# Mutations at the interface between a nanobody and a bacterial ADP-ribose diphosphatase

The site on this bacterial ADP-ribose diphosphatase posed a problem of mixed chemistry. Its strands and loops carried hydrophobic side chains among charged and polar ones, so a binder could hardly cover the former without stripping water from the latter. All structures and binding outcomes reported here were computed, and none was measured.

Target sequence: MAKLKKPEILATNTVAQSKLFTIESLDLRFSNGEERTYERMKPSGRHAVLIVPVTKQGDLLMVREYAAGTDRYELGFPKGLIDPGESAEQAAQRELKEEIGFGANSMVALKEVVLAPSYFSSGMTLFIAQELYPETLQGDEPEPLQLVRWPLLQADDLLTHLDFSEARSITALMLAQRYLAQVAK

Starting nanobody sequence: QWQLVESGGGLVQAGGSLRLSCTASGFTVSTEDLGWYRQTAGNEREWVALIFESGGPRYADSVKGRFTISRDNAKNTVYLQMNSLKPEDTAVYYCTADFDGGLDPDDRLYWGQGTPVTVSS

A model of the two together, with the target as the first chain:
Amino acid sequence: MAKLKKPEILATNTVAQSKLFTIESLDLRFSNGEERTYERMKPSGRHAVLIVPVTKQGDLLMVREYAAGTDRYELGFPKGLIDPGESAEQAAQRELKEEIGFGANSMVALKEVVLAPSYFSSGMTLFIAQELYPETLQGDEPEPLQLVRWPLLQADDLLTHLDFSEARSITALMLAQRYLAQVAK
Amino acid sequence: QWQLVESGGGLVQAGGSLRLSCTASGFTVSTEDLGWYRQTAGNEREWVALIFESGGPRYADSVKGRFTISRDNAKNTVYLQMNSLKPEDTAVYYCTADFDGGLDPDDRLYWGQGTPVTVSS
Repeated sequence: MAKLKKPEILATNTVAQSKLFTIESLDLRFSNGEERTYERMKPSGRHAVLIVPVTKQGDLLMVREYAAGTDRYELGFPKGLIDPGESAEQAAQRELKEEIGFGANSMVALKEVVLAPSYFSSGMTLFIAQELYPETLQGDEPEPLQLVRWPLLQADDLLTHLDFSEARSITALMLAQRYLAQVAK
Repeated sequence: QWQLVESGGGLVQAGGSLRLSCTASGFTVSTEDLGWYRQTAGNEREWVALIFESGGPRYADSVKGRFTISRDNAKNTVYLQMNSLKPEDTAVYYCTADFDGGLDPDDRLYWGQGTPVTVSS
């Protein structure tokens, strides 16, 4: 079986640009000589974290946050970008403290995921947080996030909830459930 | 029949030390996250310190470096060593079990009666 070889990037051009988004076109030559033009969001190099906080009583700590893309309040987990000079774990601790007012004595990485690799390179590390303790950092959200406590034993109801639709959040919940089941044996 | 009993409070001058104890009966502390809260008159209970079942103690910023929480599972007891006391530390101190990250201290079932601490200037 032949090894895959990435196509050669012959040219990169900006197709559209706003304050927040840059769309690039890539002129590609594949190893078989075929040429194509693809479009992507310009890579930013910044990764994100998402944290599934679980209390000792078996509750998920979730948030409702306005999402401009769907124009509604999405039910999900604390998340945010990794700041320059931070590890993913440090960012997860900071985001947890900023968004729900807790730190965690246990912060375990579950998986690194991508949302839309065909055109968007942003990665996210999913964490489970346990052994929560009060500690607040001031965040930069325009309004306070609504804290939602959801029993883990009722996760099936959450999976059918209309406000819980973000694929990375659903993946994080499922991986957190798997992690907890493995620790319990 | 579950009971927590605090002791060790009293009057102390600023800069002094006290050691609070909290002994449990009717349940075993070794499987619990244990904590200390304090309350001044007219205010809600304020979290002070926490020790997880796994160890790993945590402290409120106002007491970090001055207070130490520990447990002795064989004696079914949790301690709070309070050093370099300030008048602002004056409060009734409560121990608690079944800590849930401080989400709602009023929902806790396992509170002691409290032990008063007065720090004079």

Numbering is sequential along each chain and follows no antibody scheme. Residues belong to the nanobody unless marked as the target's. Each mutant was compared with its parent, the best design at that point.

## L50Y and R58M

In CDR2, L50 and R58 both lay against target Y133, and R58 also hydrogen-bonded to target N105. The mutant's predicted affinity sank far below the parent's. It could not be placed reliably on the target. Methionine cannot replace arginine as a hydrogen-bond donor, and tyrosine may have crowded the site, but these effects were not separated.

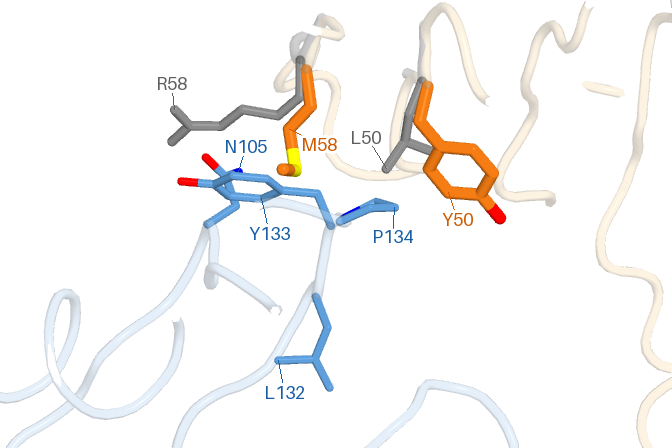
L50Y and R58M overlaid on the parent's pose near target N105, L132, Y133 and P134, with old side chains gray, new ones orange and target residues blue. Only one of the repeated predictions is pictured each time, with dashes for its possible hydrogen bonds; the discussion ignores those that don't recur across predictions.

## T31I, S54R and D98E

The T31 backbone in CDR1 hydrogen-bonded to target K56, S54 in CDR2 to target E131, and D98 in CDR3 to target Q57. The computed verdict was a severely impaired binder. Its position was uncertain, so no contact explained the loss, although arginine could in principle have paired with target E131.

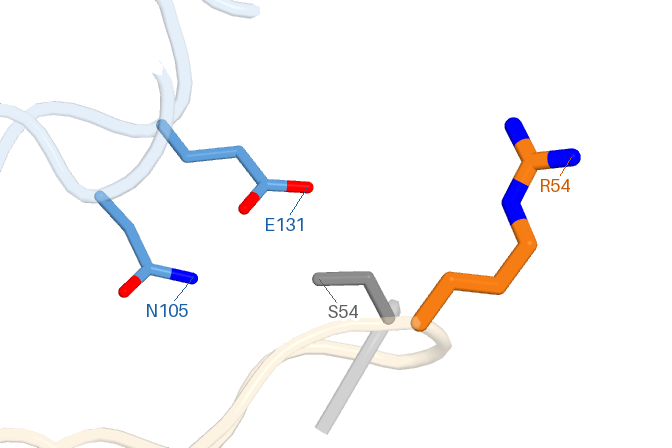
S54R overlaid on the parent's pose near target N105 and E131.

## G56Y, D100S and L103Y

G56 in CDR2 grazed target N105. In CDR3, D100 rested on target Q57, and L103 on target L61, F102 and R149. Next to the parent, this mutant was predicted to bind far worse. No dependable binding mode emerged. The added rings may have been too bulky, but no single mutation could be blamed.

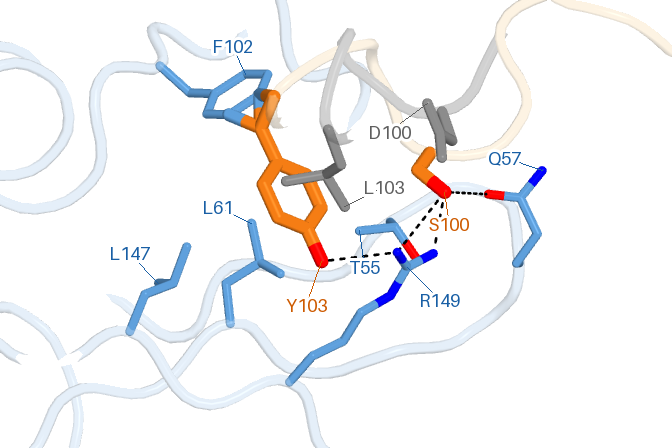
L103Y and D100S with target T55, Q57, L61, F102, L147 and R149.

## R58K

Lysine replaced the arginine that hydrogen-bonded to target N105 and leaned on target Y133. In summary, R58K was a large predicted setback. The complex was poorly defined. Positive charge alone was apparently insufficient, perhaps because lysine lacks the flat guanidinium group that can donate hydrogen bonds while lying against a ring.

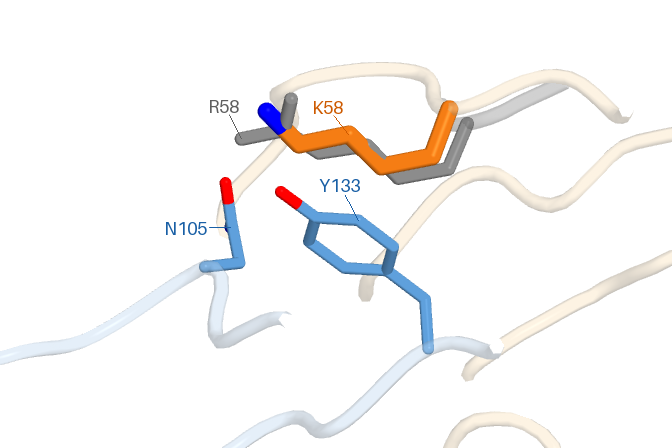
R58K with target N105 and Y133.

## G56A and D100L

G56 lay at the edge of contact with target N105, and D100 sat against target Q57. Modelled affinity fell far below the parent's. With no trustworthy arrangement to inspect, lost glycine flexibility and loss of the carboxylate both remained possible causes.

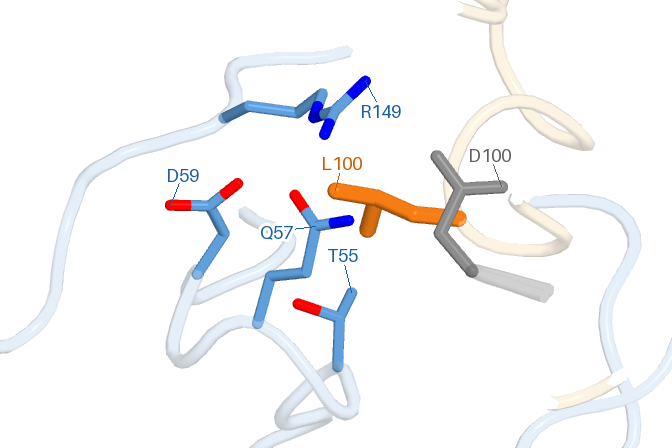
D100L with target T55, Q57, D59 and R149.

## L103Y

This mutation changed only the leucine that touched target L61, F102 and R149. Compared with the parent, the mutant was expected to bind worse. Its placement was unreliable, but a rigid, polar-tipped ring may have fitted this largely hydrophobic patch less well than leucine.

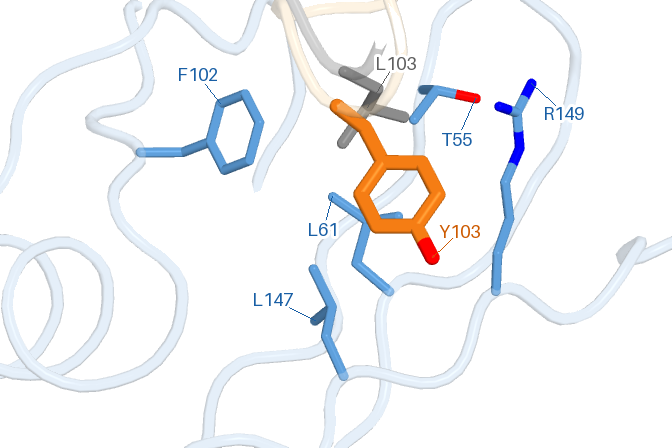
L103Y with target T55, L61, F102, L147 and R149.

## G56S and P57T

G56 only brushed target N105, and its CDR2 neighbour P57 had no persistent target contact. The predicted verdict was an improved binder, and it became the parent. S56 lightly touched target N105 and E131, T57 grazed target N105, and D33 lost its salt bridge to target K56. These contacts did not explain the gain, which may have reflected altered backbone preferences in the loop.

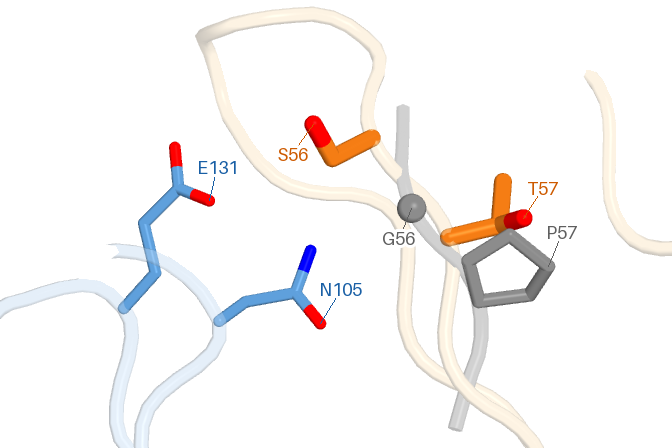
G56S and P57T with target N105 and E131.

## T31Q, D98I and G101M

In the new parent, the T31 backbone hydrogen-bonded to target K56. D98 made only marginal contact with that lysine, as did CDR3 residue G101 with target F102 and L132. The mutant was predicted to bind better than the parent, and all three mutations were carried forward.

Q31 kept the backbone bond, I98 settled against target Y133 and P134, and the M101 backbone bonded to target R149. R108 gained hydrogen bonds to the backbone of target I100 and G101. Framework residue W47 traded contact with target P134 for a hydrogen bond to target E135, while L103 left target F102. Hydrophobic packing by I98 plausibly helped, although its contribution was not isolated.

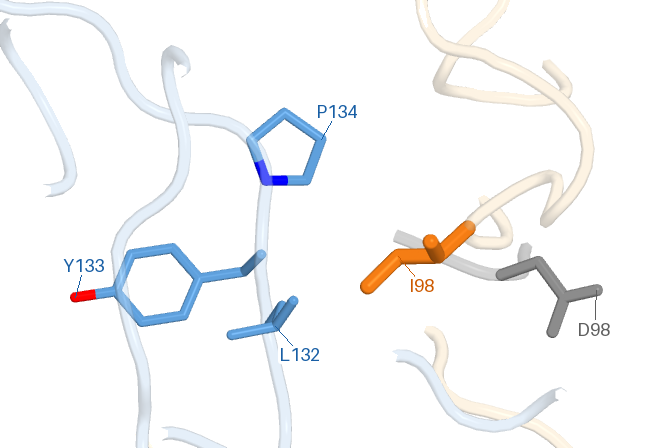
D98I near target L132, Y133 and P134, with the parent overlaid on the mutant's pose.

## L103W

Tryptophan replaced L103, which now rested on target R149. Overall, this was a predicted setback. The indole reached target L61, I100, F102, L147, V148 and R149, but I98 lost contact with target Y133. Accommodating the ring may have shifted CDR3 at the expense of packing elsewhere.

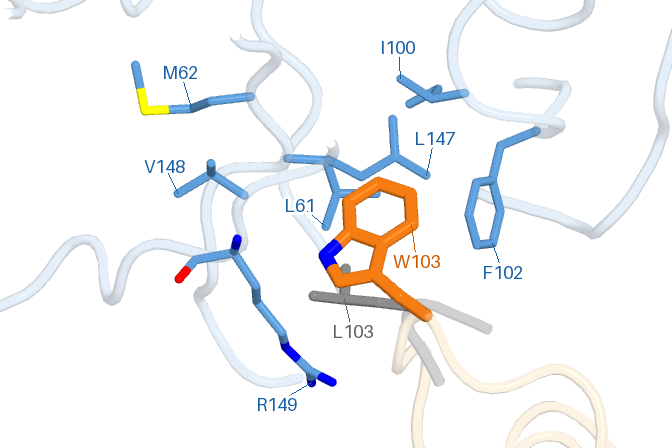
L103W with target L61, M62, I100, F102, L147, V148 and R149.

## S54I

The S54 hydroxyl hydrogen-bonded to target E131. With isoleucine there, predicted affinity dropped below the parent's. I54 merely pressed against the glutamate, although S56 gained hydrogen bonds to target N105 and E131, and E32 formed a salt bridge with target K56. Placing a nonpolar group against a carboxylate probably cost more than these contacts returned.

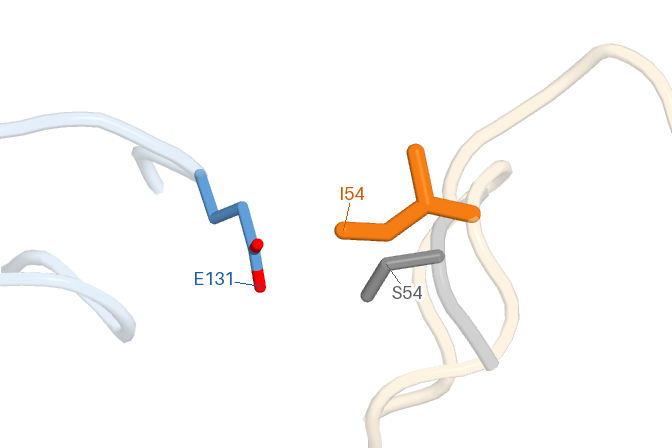
S54I with target E131.

## M101G

This mutation restored glycine at position 101, where the methionine backbone hydrogen-bonded to target R149. The computed verdict was a greatly improved binder, which became the parent. Glycine kept that bond. D100 gained contact with target T55 and a hydrogen bond to the backbone of target K56, and S56 bonded to target N105. Removing the side chain probably let CDR3 seat more closely, suggesting that the earlier triple mutant had advanced despite its methionine.

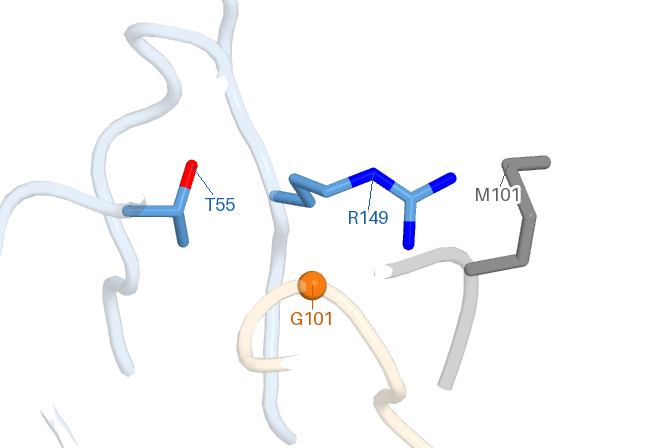
M101G near target T55 and R149, with the parent overlaid on the mutant's pose.

## L103I

In this parent, L103 lay against target L147 and R149. The isoleucine mutant was predicted to bind about equally well, and leucine was retained. I103 touched the same residues. Together with the tyrosine and tryptophan results, this suggested that moderate size and aliphatic character mattered more than branching.

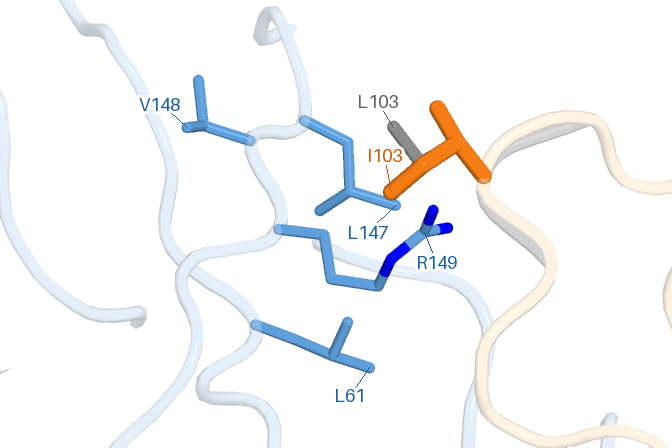
L103I with target L61, L147, V148 and R149.

## D33Q

D33 in CDR1 lay alongside target K56. Its replacement with glutamine amounted to a large predicted setback. Q33 only skimmed target K56, E131 and L132. E32 gained a salt bridge to the lysine, but E53 lost its own and sat near the like-charged target E131. The short, acidic aspartate may have helped organize this cluster of charges.

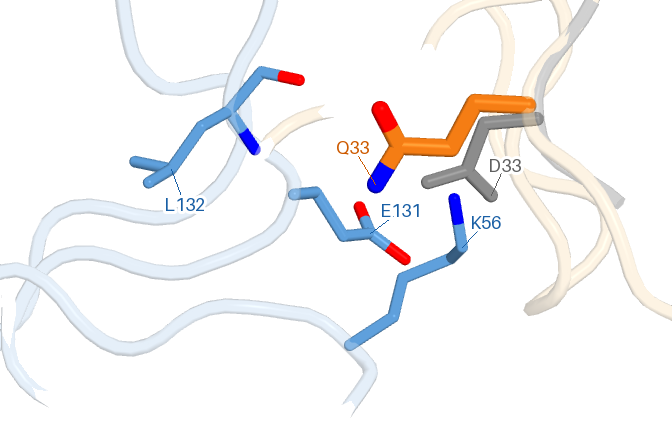
D33Q with target K56, E131 and L132.

## S56Y

S56 hydrogen-bonded to target N105. The tyrosine mutant's computed affinity sank far below the parent's. Y56 lay against the asparagine without bonding to it, and R58 also lost its hydrogen bond there. W47 lost its contacts with target Y133 and E135, although D33 regained a salt bridge to target K56. The ring probably displaced its neighbours where serine had fitted.

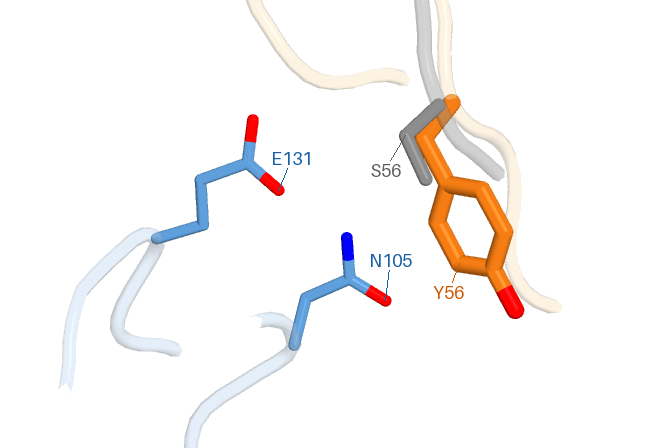
S56Y with target N105 and E131.

## D33I, F52Y and L109M

D33 contacted target K56, F52 in CDR2 covered target N105, E131 and Y133, and L109 in CDR3 rested on target P134. The predicted verdict was a severely impaired binder. No credible placement was obtained. Removing the charge at position 33 could have contributed, as D33Q suggested, but the mutations' effects could not be separated.

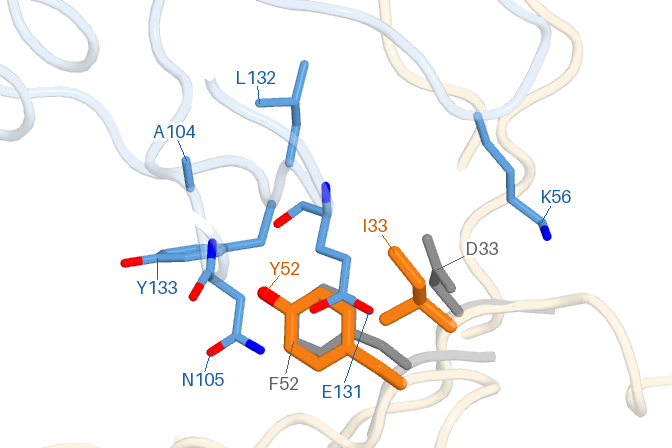
F52Y and D33I overlaid on the parent's pose near target K56, A104, N105, E131, L132 and Y133.

## D100F

D100 fitted against target T55, K56, F102 and L132 and hydrogen-bonded to the backbone of target K56. Relative to the parent, D100F was expected to bind far worse. The ring contacted target T55, Q57, L61 and F102 but could not supply that hydrogen bond, and nanobody G101 lost its bond to target R149. Hydrophobic contact apparently did not compensate for these polar anchors.

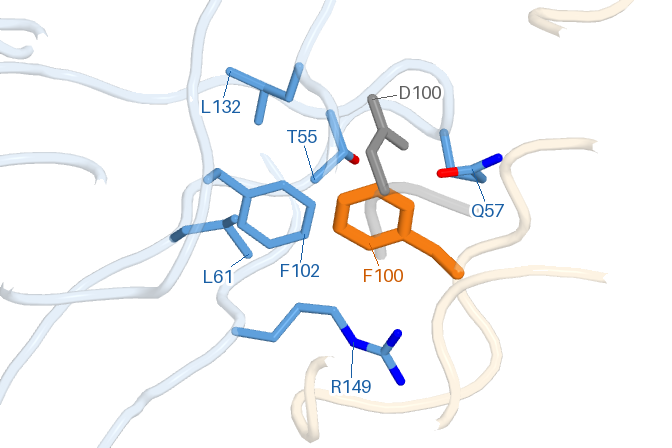
D100F near target T55, Q57, L61, F102, L132 and R149, with the parent overlaid on the mutant's pose.

## F52Y and R108L

F52 lay across target N105, E131 and Y133. R108 in CDR3 hydrogen-bonded to the backbone of target I100 and G101 and leaned on target F102. In sum, the pair was a large modelled setback. The binding geometry was unresolved. Leucine's side chain cannot form those bonds, and the tyrosine hydroxyl may have lacked room, but neither mutation was tested alone.

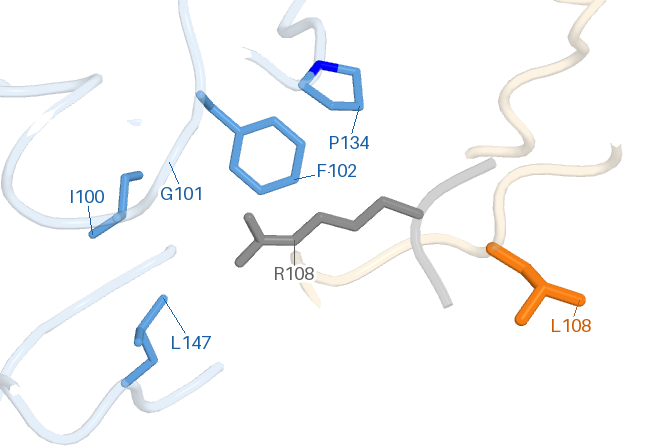
R108L overlaid on the parent's pose near target I100, G101, F102, P134 and L147.

## F52K

Lysine replaced the ring that covered target N105, E131 and Y133. Predicted affinity fell far below the parent's. The nanobody adopted a different pose, in which K52 formed a salt bridge with target D83 and approached the like-charged target R94. The aromatic ring had probably helped hold the original arrangement in place.

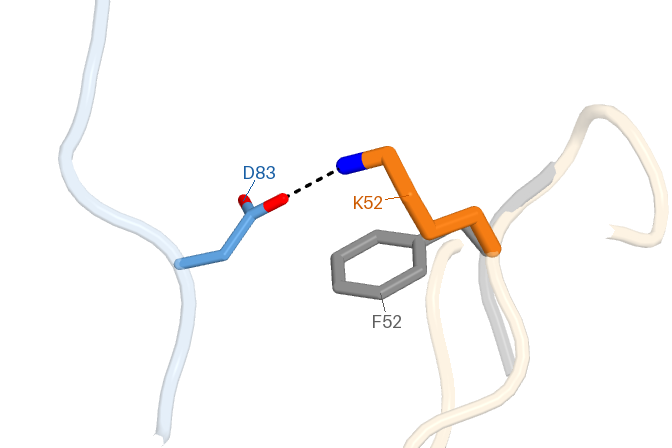
F52K near target D83, with the parent overlaid on the mutant's pose.

## The design carrying T31Q, G56S, P57T and D98I

The best design overall was the one produced by M101G, which differed from the start by T31Q, G56S, P57T and D98I. It was predicted to bind far better than the starting nanobody, and its interface was modelled with confidence.

Final nanobody sequence: QWQLVESGGGLVQAGGSLRLSCTASGFTVSQEDLGWYRQTAGNEREWVALIFESGSTRYADSVKGRFTISRDNAKNTVYLQMNSLKPEDTAVYYCTAIFDGGLDPDDRLYWGQGTPVTVSS

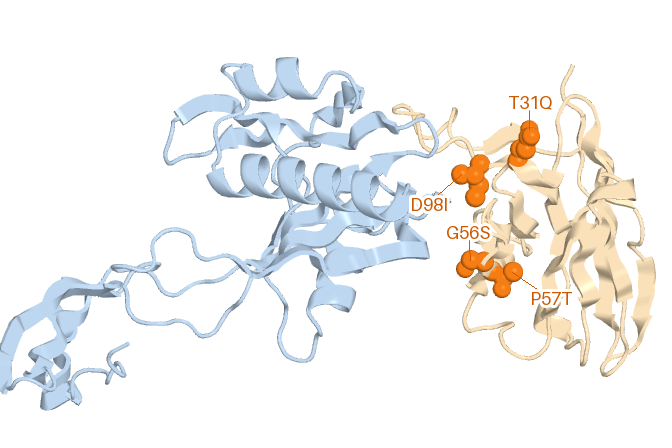
The whole final complex, with the target pale blue, the nanobody pale orange and side chains that differ from the start as orange spheres.

The predictions favored hydrophobic cover for target Y133 and P134, supplied by W47, L50, F52, I98 and L109, with polar partners around it. Target N105 was best served by arginine at 58 and a small hydrogen-bonding residue at 56, and target E131 by serine at 54. Target K56 was met by acidic residues at 33 and 53 and by the backbone at 31. In CDR3, the predictions favored aspartate at 100, glycine at 101 and leucine or isoleucine at 103, with R108 bonding to the target's backbone.

The same predictions argued against aromatic rings at 56, 100 and 103, methionine at 101, isoleucine at 54, glutamine at 33, and lysine at 52 or 58. In general, they favored side chains that fitted the available space and preserved neighbouring hydrogen bonds over larger ones that simply touched more of the target.